# Side-chain edits in a minibinder against ZapB

The minibinder described here covers one face of a helix in the cell division protein ZapB from Halomonadaceae. This surface is a long strip of leucine, valine and phenylalanine side chains, bordered by polar groups and carrying acidic residues near one end. All structures and binding effects below are computed, and none of the binders has been made or assayed.

Target sequence: MTELETLLLRQLEQQQRDSEQLVNGLSEQLERLQTALKEQQGDNQALRRELKESDQKNEKLFSDLTQRVNYLSDLLEHFTSVARE

Starting binder sequence: SDEEELEHVEEQIEKAEDIIRRAKKLLKRVKRLRKIYEDAAEDSDGDDAAKLEASIASLNARIAILIDIIAIASAVFNMLVRRRRAVKRRMQ

Modelled complex:
């Protein structure tokens, strides 16, 4: 085996080790990104559900407050009408 | 979507503003009526004064309710304004 052939084999082996390290590193990064994405998607779904629930509570609150204001307004008209008599 | 959220938030802001505006207007009217009864009670005695004081107590209860309505609606309004600002920032 010539010195050139020996050098080329060593260089090929080093490239194979470097490629394996690169692939392993990229695989780990991909796994971490996939995990982070799933977690962010779950957080987004939870937040949207909470916003929907909050919106529903606000609609009920506004309906109740409107009814209370309307009742007090009607009552005041009766007070005012009686006072004129 | 952000556009749908903005439209919804602006609709809720309008509802809160209407409640606040109507409650403040009514509060002003009830306070004026209370003053009329207070002046009449000051010029009265015996049973007439007692009846006017009972009416004043009832008006005070209604004033307290209106103040609570305004405080609650104002707190929700402030939250909605902050939410609208956040939505607009996300859109640009």
């Amino acid at each position: 085996m010539t010195e050139l052939e020996t050098l080329l084999l060593r260089q090929l082996e080093q490239q194979q080790r470097d490629s394996e390290q690169l692939v392993n590193g990229l695989s780990e990064q991909l796994e971490r990104l996939q995990t982070a994405l799933k977690e962010q998607q779950g957080d987004n779904q939870a937040l949207r559900r909470e916003l929907k629930e909050s919106d529903q509570k606000n609609e009920k609150l506004f309906s109740d407050l409107t009814q209370r204001v309307n009742y007090l307004s009607d009552l005041l008209e009766h007070f005012t009408s009686v006072a004129r008599e | 979507s952000d556009e749908e959220e903005l439209e919804h938030v602006e609709e809720q802001i309008e509802k809160a503003e209407d409640i606040i505006r109507r409650a403040k207007k009514l509060l002003k009217r009830v306070k004026r009526l209370r003053k009329i009864y207070e002046d009449a009670a000051e010029d009265s005695d015996g049973d007439d004064a007692a009846k006017l004081e009972a009416s004043i107590a009832s008006l005070n209860a209604r004033i307290a309710i209106l103040i609570d309505i305004i405080a609650i609606a104002s707190a929700v309004f402030n939250m909605l304004v902050r939410r609208r600002r956040a939505v607009k920032r996300r859109m640009q």

The 92-residue binder lays two helices along the strip, beginning near target D55 and running past F62, L65, V69, L72 and L76 to F79. Each candidate carries one edit and is compared with the baseline, the best design up to that point.

## 1. R83T

R83, on binder helix 2, forms a salt bridge with target D55. With threonine in its place, the candidate scores below the starting design, which remains the baseline. The calculation finds no reliable bound arrangement, so new contacts cannot be assigned. A short, neutral side chain presumably cannot replace the charge pairing.

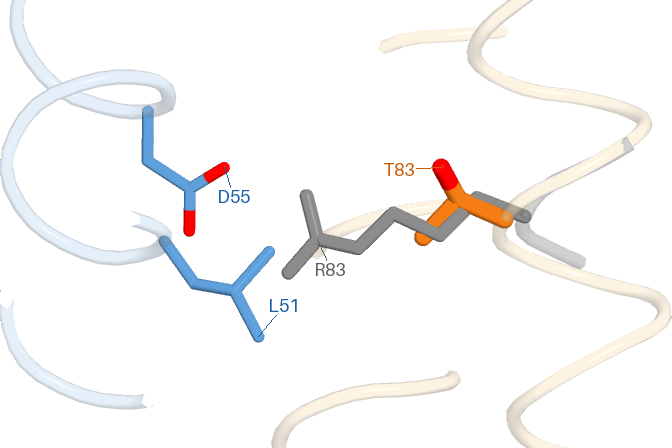
R83T overlaid on the baseline pose, with the old side chain in gray, the new one in orange and target L51 and D55 in blue. Throughout, dashed lines are the polar contacts of just the one model drawn; the description keeps to bonds found in a majority of the models.

## 2. Q12N

This edit shortens Q12, a helix 1 residue that rests against target F62, by one methylene. It is predicted to impair binding and is set aside. The binder's placement becomes uncertain, but because the amide is preserved, the result suggests that glutamine's reach matters.

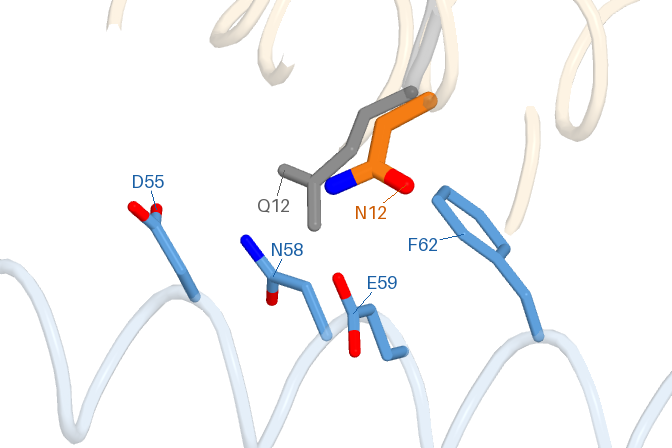
The Q12N edit beside target D55, N58, E59 and F62.

## 3. V30A

Alanine replaces V30 on helix 1, where the valine only grazes target L76. The candidate comes out far ahead in the prediction and becomes the baseline. A30 packs against L76, while binder L26 gains contact with target V69, and binder L33 with target L76 and T80. Removing the branched side chain probably lets the helices settle closer together.

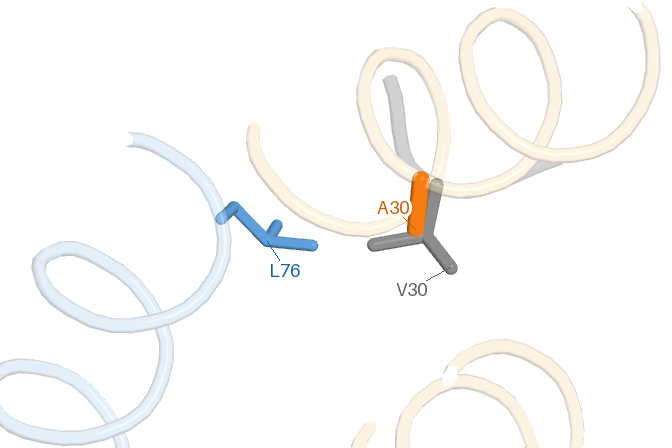
V30A, shown with target L76.

## 4. L33F

Binder L33, now touching target L76, F79 and T80, is changed to phenylalanine. The calculation disfavors the edit, and leucine stays. The ring keeps F79 and T80 and reaches target A83, but gives up L76. Binder R29 also leaves L76, and binder Y37 loses its hydrogen bond to the F79 backbone. The larger group seems to disturb the fit of its neighbors.

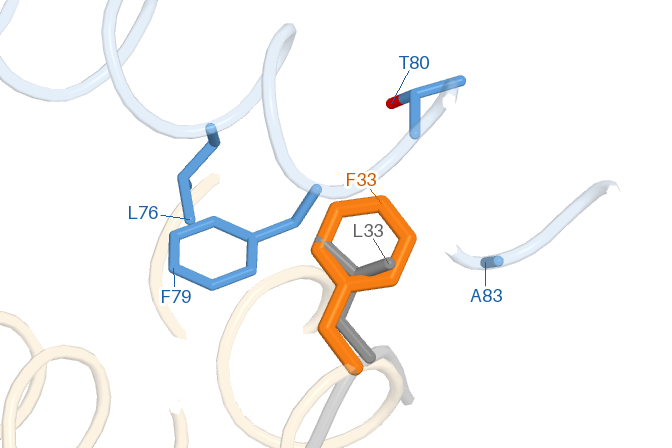
L33F among target L76, F79, T80 and A83.

## 5. I69L

On helix 2, I69 lies against target L65, R68 and V69. Its isomer leucine scores below the baseline and is not kept. The new side chain still meets L65 and R68 but no longer target V69. With size and hydrophobicity almost unchanged, the position of the branch is the likely cause.

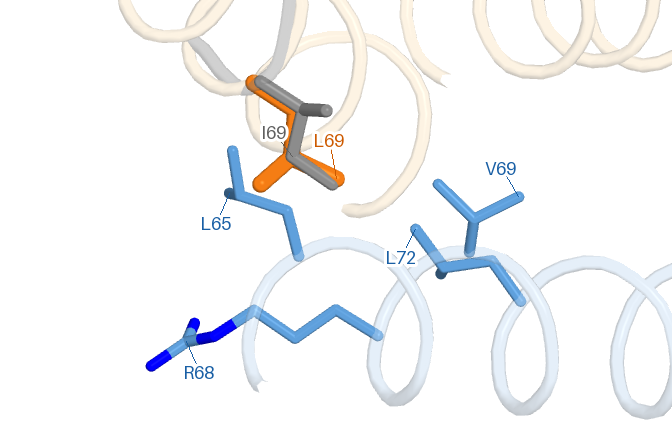
I69L with target L65, R68, V69 and L72.

## 6. I69E

The same isoleucine, in contact with target L65, R68 and V69, is exchanged for glutamate. This candidate falls far behind in the prediction, leaving the baseline as it is. No dependable complex emerges. The cost of burying a carboxylate on the hydrophobic strip probably outweighs any attraction to nearby R68.

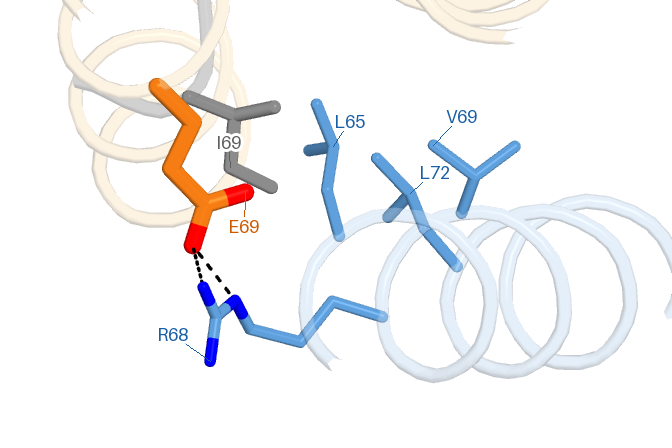
The I69E edit near target L65, R68, V69 and L72.

## 7. H8T

H8, early in helix 1, both leans on target D55 and hydrogen-bonds to it. Substituting threonine is predicted to improve binding, and the edit joins V30A in the baseline. T8 stays against D55 without the hydrogen bond, so the contacts do not explain the gain. A smaller polar residue may simply be easier to accommodate.

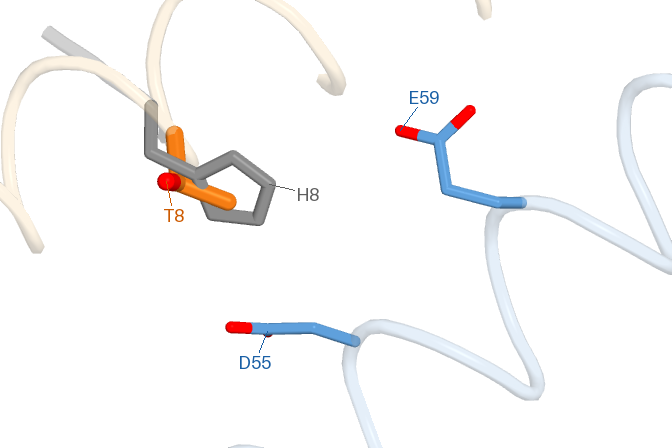
H8T alongside target D55 and E59.

## 8. I72M

Methionine takes the place of I72, a helix 2 residue that contacts target L61. The candidate scores about level with the baseline, which is retained. M72 touches target L65 instead, and a hydrogen bond from binder R29 to target T80 disappears. One hydrophobic contact appears to stand in for another.

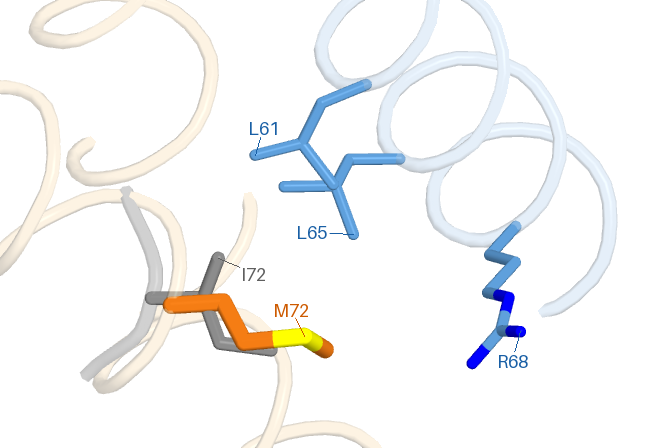
I72M, shown with target L61, L65 and R68.

## 9. R62M

Binder R62, on helix 2, lies across target L72 and L75 and is edited to methionine. The calculation favors this candidate, making it the new baseline. M62 holds both leucines and adds target L76 and F79, and binder S58 also meets F79. In exchange, binder L26 loses target L72, and binder L33 loses target L76. A flexible, uncharged side chain plausibly suits this nonpolar patch better than arginine, whose charged tip needs water or a polar partner.

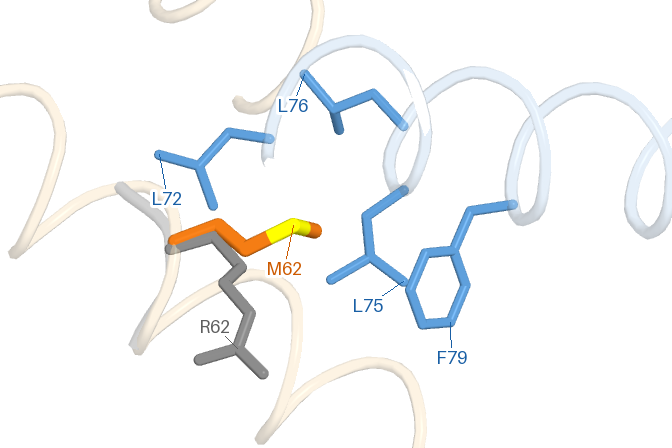
R62M facing target L72, L75, L76 and F79.

## 10. K24R

K24 on helix 1 has no consistent contact with the target. Changing it to arginine leaves predicted binding essentially unchanged, and the edit is not carried forward. R24 likewise finds no lasting partner, so a swap that preserves charge away from the interface probably has little to act on.

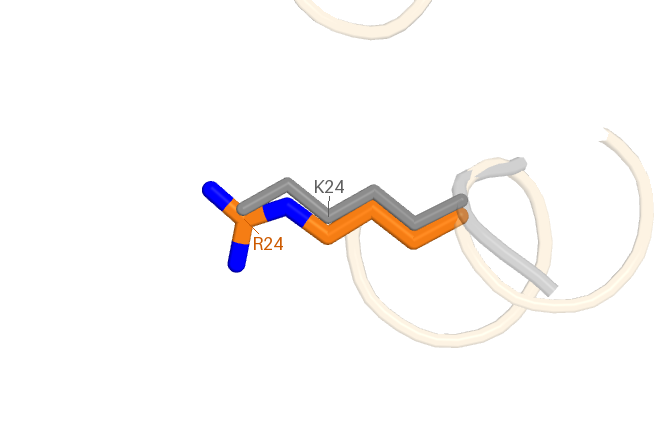
K24R, with no target residue near enough to be drawn.

## 11. L66A

This edit trims binder L66, which sits against target L72, to alanine. The candidate comes out roughly even in the prediction, and the baseline keeps leucine. A66 makes only marginal contact with L72. The lost packing seems dispensable, perhaps because binder M62 also covers that target residue.

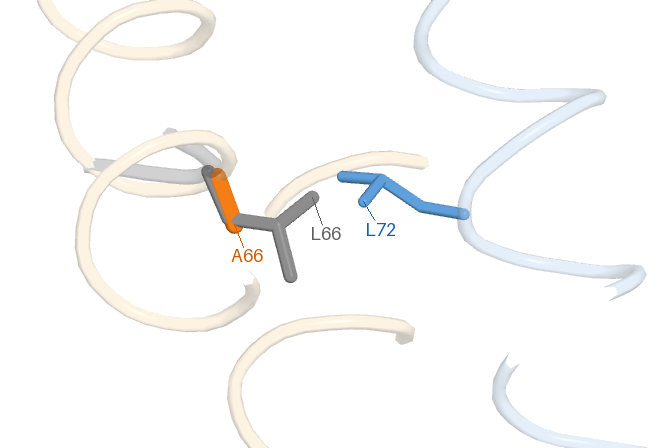
L66A next to target L72.

## 12. R29Q

In the current baseline, binder R29 just brushes target S73, L76, E77 and T80. Glutamine here is neither favored nor disfavored, so arginine remains. Q29 retains only a light touch on L76. The positive charge apparently contributes little, even with E77 close by.

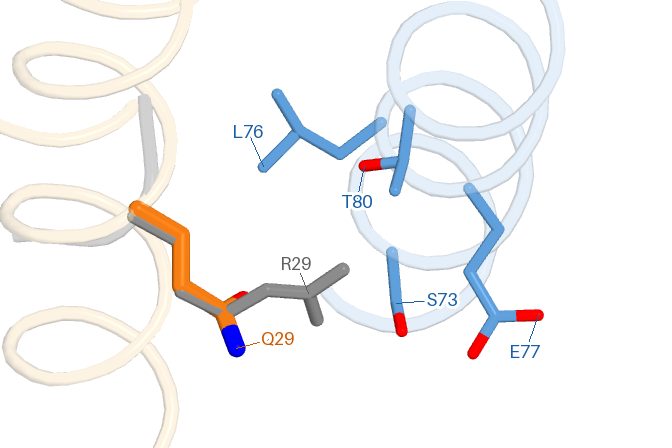
R29Q with target S73, L76, E77 and T80.

## 13. I69K

Lysine is placed at binder I69, whose partners at this stage are target L65 and V69. The edit is predicted to impair binding and is dropped. K69 contacts only L65, and binder Y37 parts from target A83. Together with the leucine and glutamate results, this suggests that the site depends on both the shape and the nonpolar character of isoleucine.

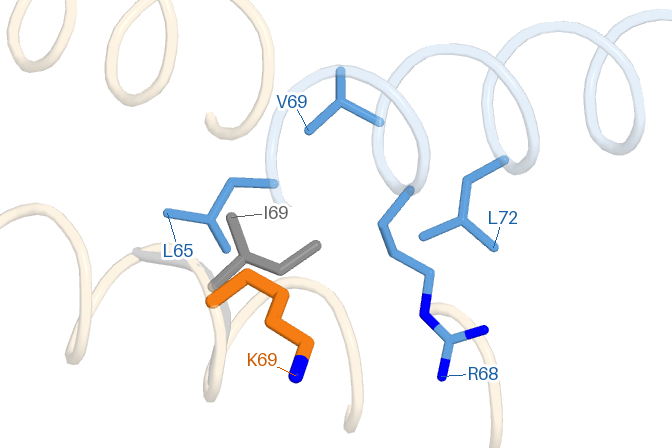
I69K beside target L65, R68, V69 and L72.

## 14. A73Y

A73 on helix 2, which scarcely reaches target L65, is enlarged to tyrosine. The candidate scores far below the baseline and is discarded. Its position on the target cannot be modelled with confidence. A plausible explanation is that the long, rigid ring and its hydroxyl do not fit between the helices.

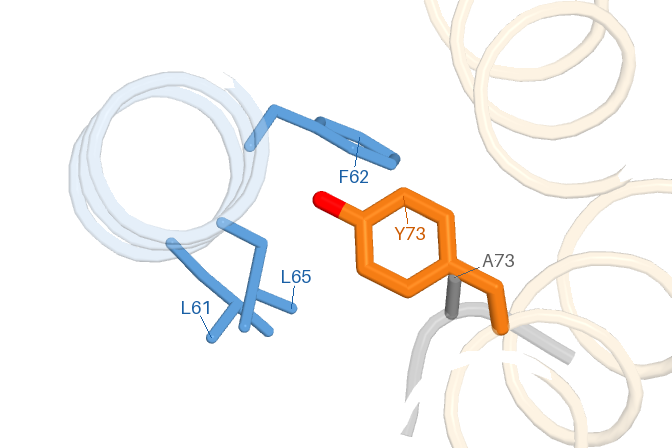
A73Y, shown with target L61, F62 and L65.

## 15. A73L

The same alanine, with its faint contact to target L65, now becomes leucine. The prediction shows no clear difference, and alanine is retained. L73 packs against target F62 and L65, while binder I19 loses L65, so the gain and loss may cancel. The position seems able to hold a moderate aliphatic group, though not tyrosine.

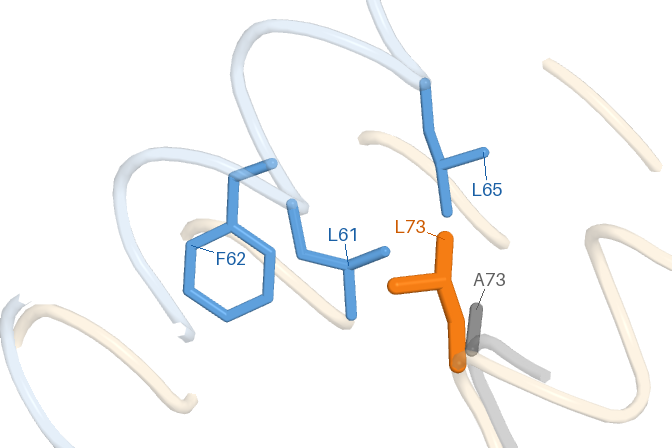
The A73L edit near target L61, F62 and L65.

## 16. A30M

Binder A30, seated against target L76, is lengthened to methionine. This candidate comes out behind in the prediction, and the baseline stands. M30 touches target L72 as well as L76, and binder L26 regains L72. However, L26 loses target V69, and binder M62 loses L76. As with valine, extra bulk here probably hinders the close approach that alanine allows.

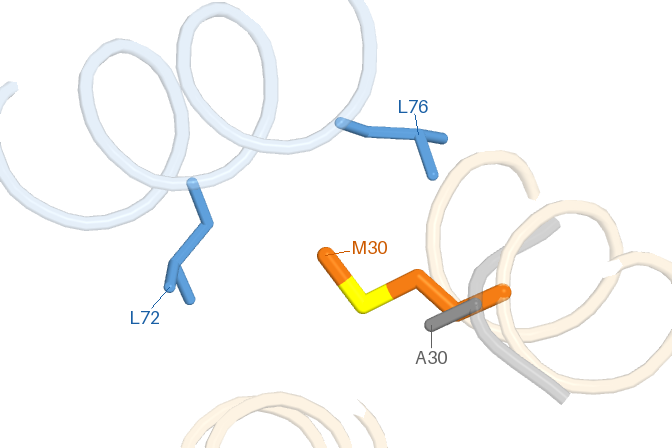
A30M with target L72 and L76.

## The resulting design and its interface

The best design of the series combines H8T, V30A and R62M. It scores far above the starting design, and its interface is predicted with confidence.

Final binder sequence: SDEEELETVEEQIEKAEDIIRRAKKLLKRAKRLRKIYEDAAEDSDGDDAAKLEASIASLNAMIAILIDIIAIASAVFNMLVRRRRAVKRRMQ

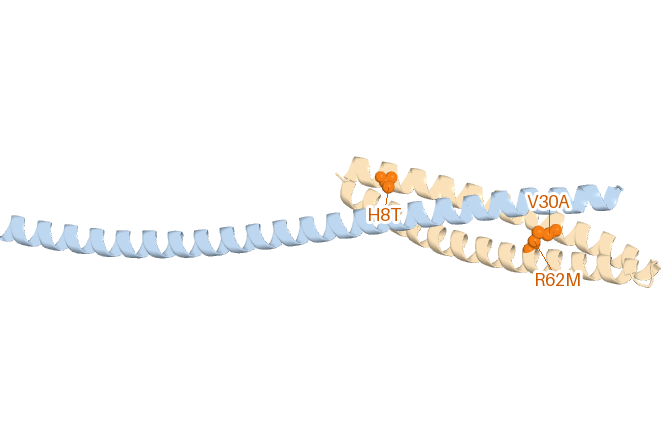
The whole final complex, with the target in pale blue, the binder in pale orange and the side chains that differ from the start as orange spheres.

The predictions favor a binder that covers the target's nonpolar strip with closely fitting side chains. Binder A16, I19 and V76 gather around target F62, and isoleucine, the best residue tried at binder position 69, spans target L65 and V69. Farther along, the calculation prefers a small alanine at position 30, opposite target L76, and a flexible, hydrophobic methionine at position 62, over target L72, L75, L76 and F79. Binder L26, L33 and Y37 extend this surface, with leucine preferred to phenylalanine at 33.

At the acidic end, the predictions favor long polar side chains at binder positions 12 and 83. Q12 hydrogen-bonds to target N58, E59 and the D55 backbone, and R83 pairs with D55, alongside a salt bridge from binder K15 to E59. Binder position 8 does better with compact threonine than with histidine.

The edits tried at binder positions 24, 29, 66 and 72 make little predicted difference, as does leucine at 73. The changes to avoid, according to the calculation, are shortening residue 12, removing the long basic side chain at 83, adding bulk at 30, placing an aromatic ring at 33 or 73, and introducing a charge of either sign at 69.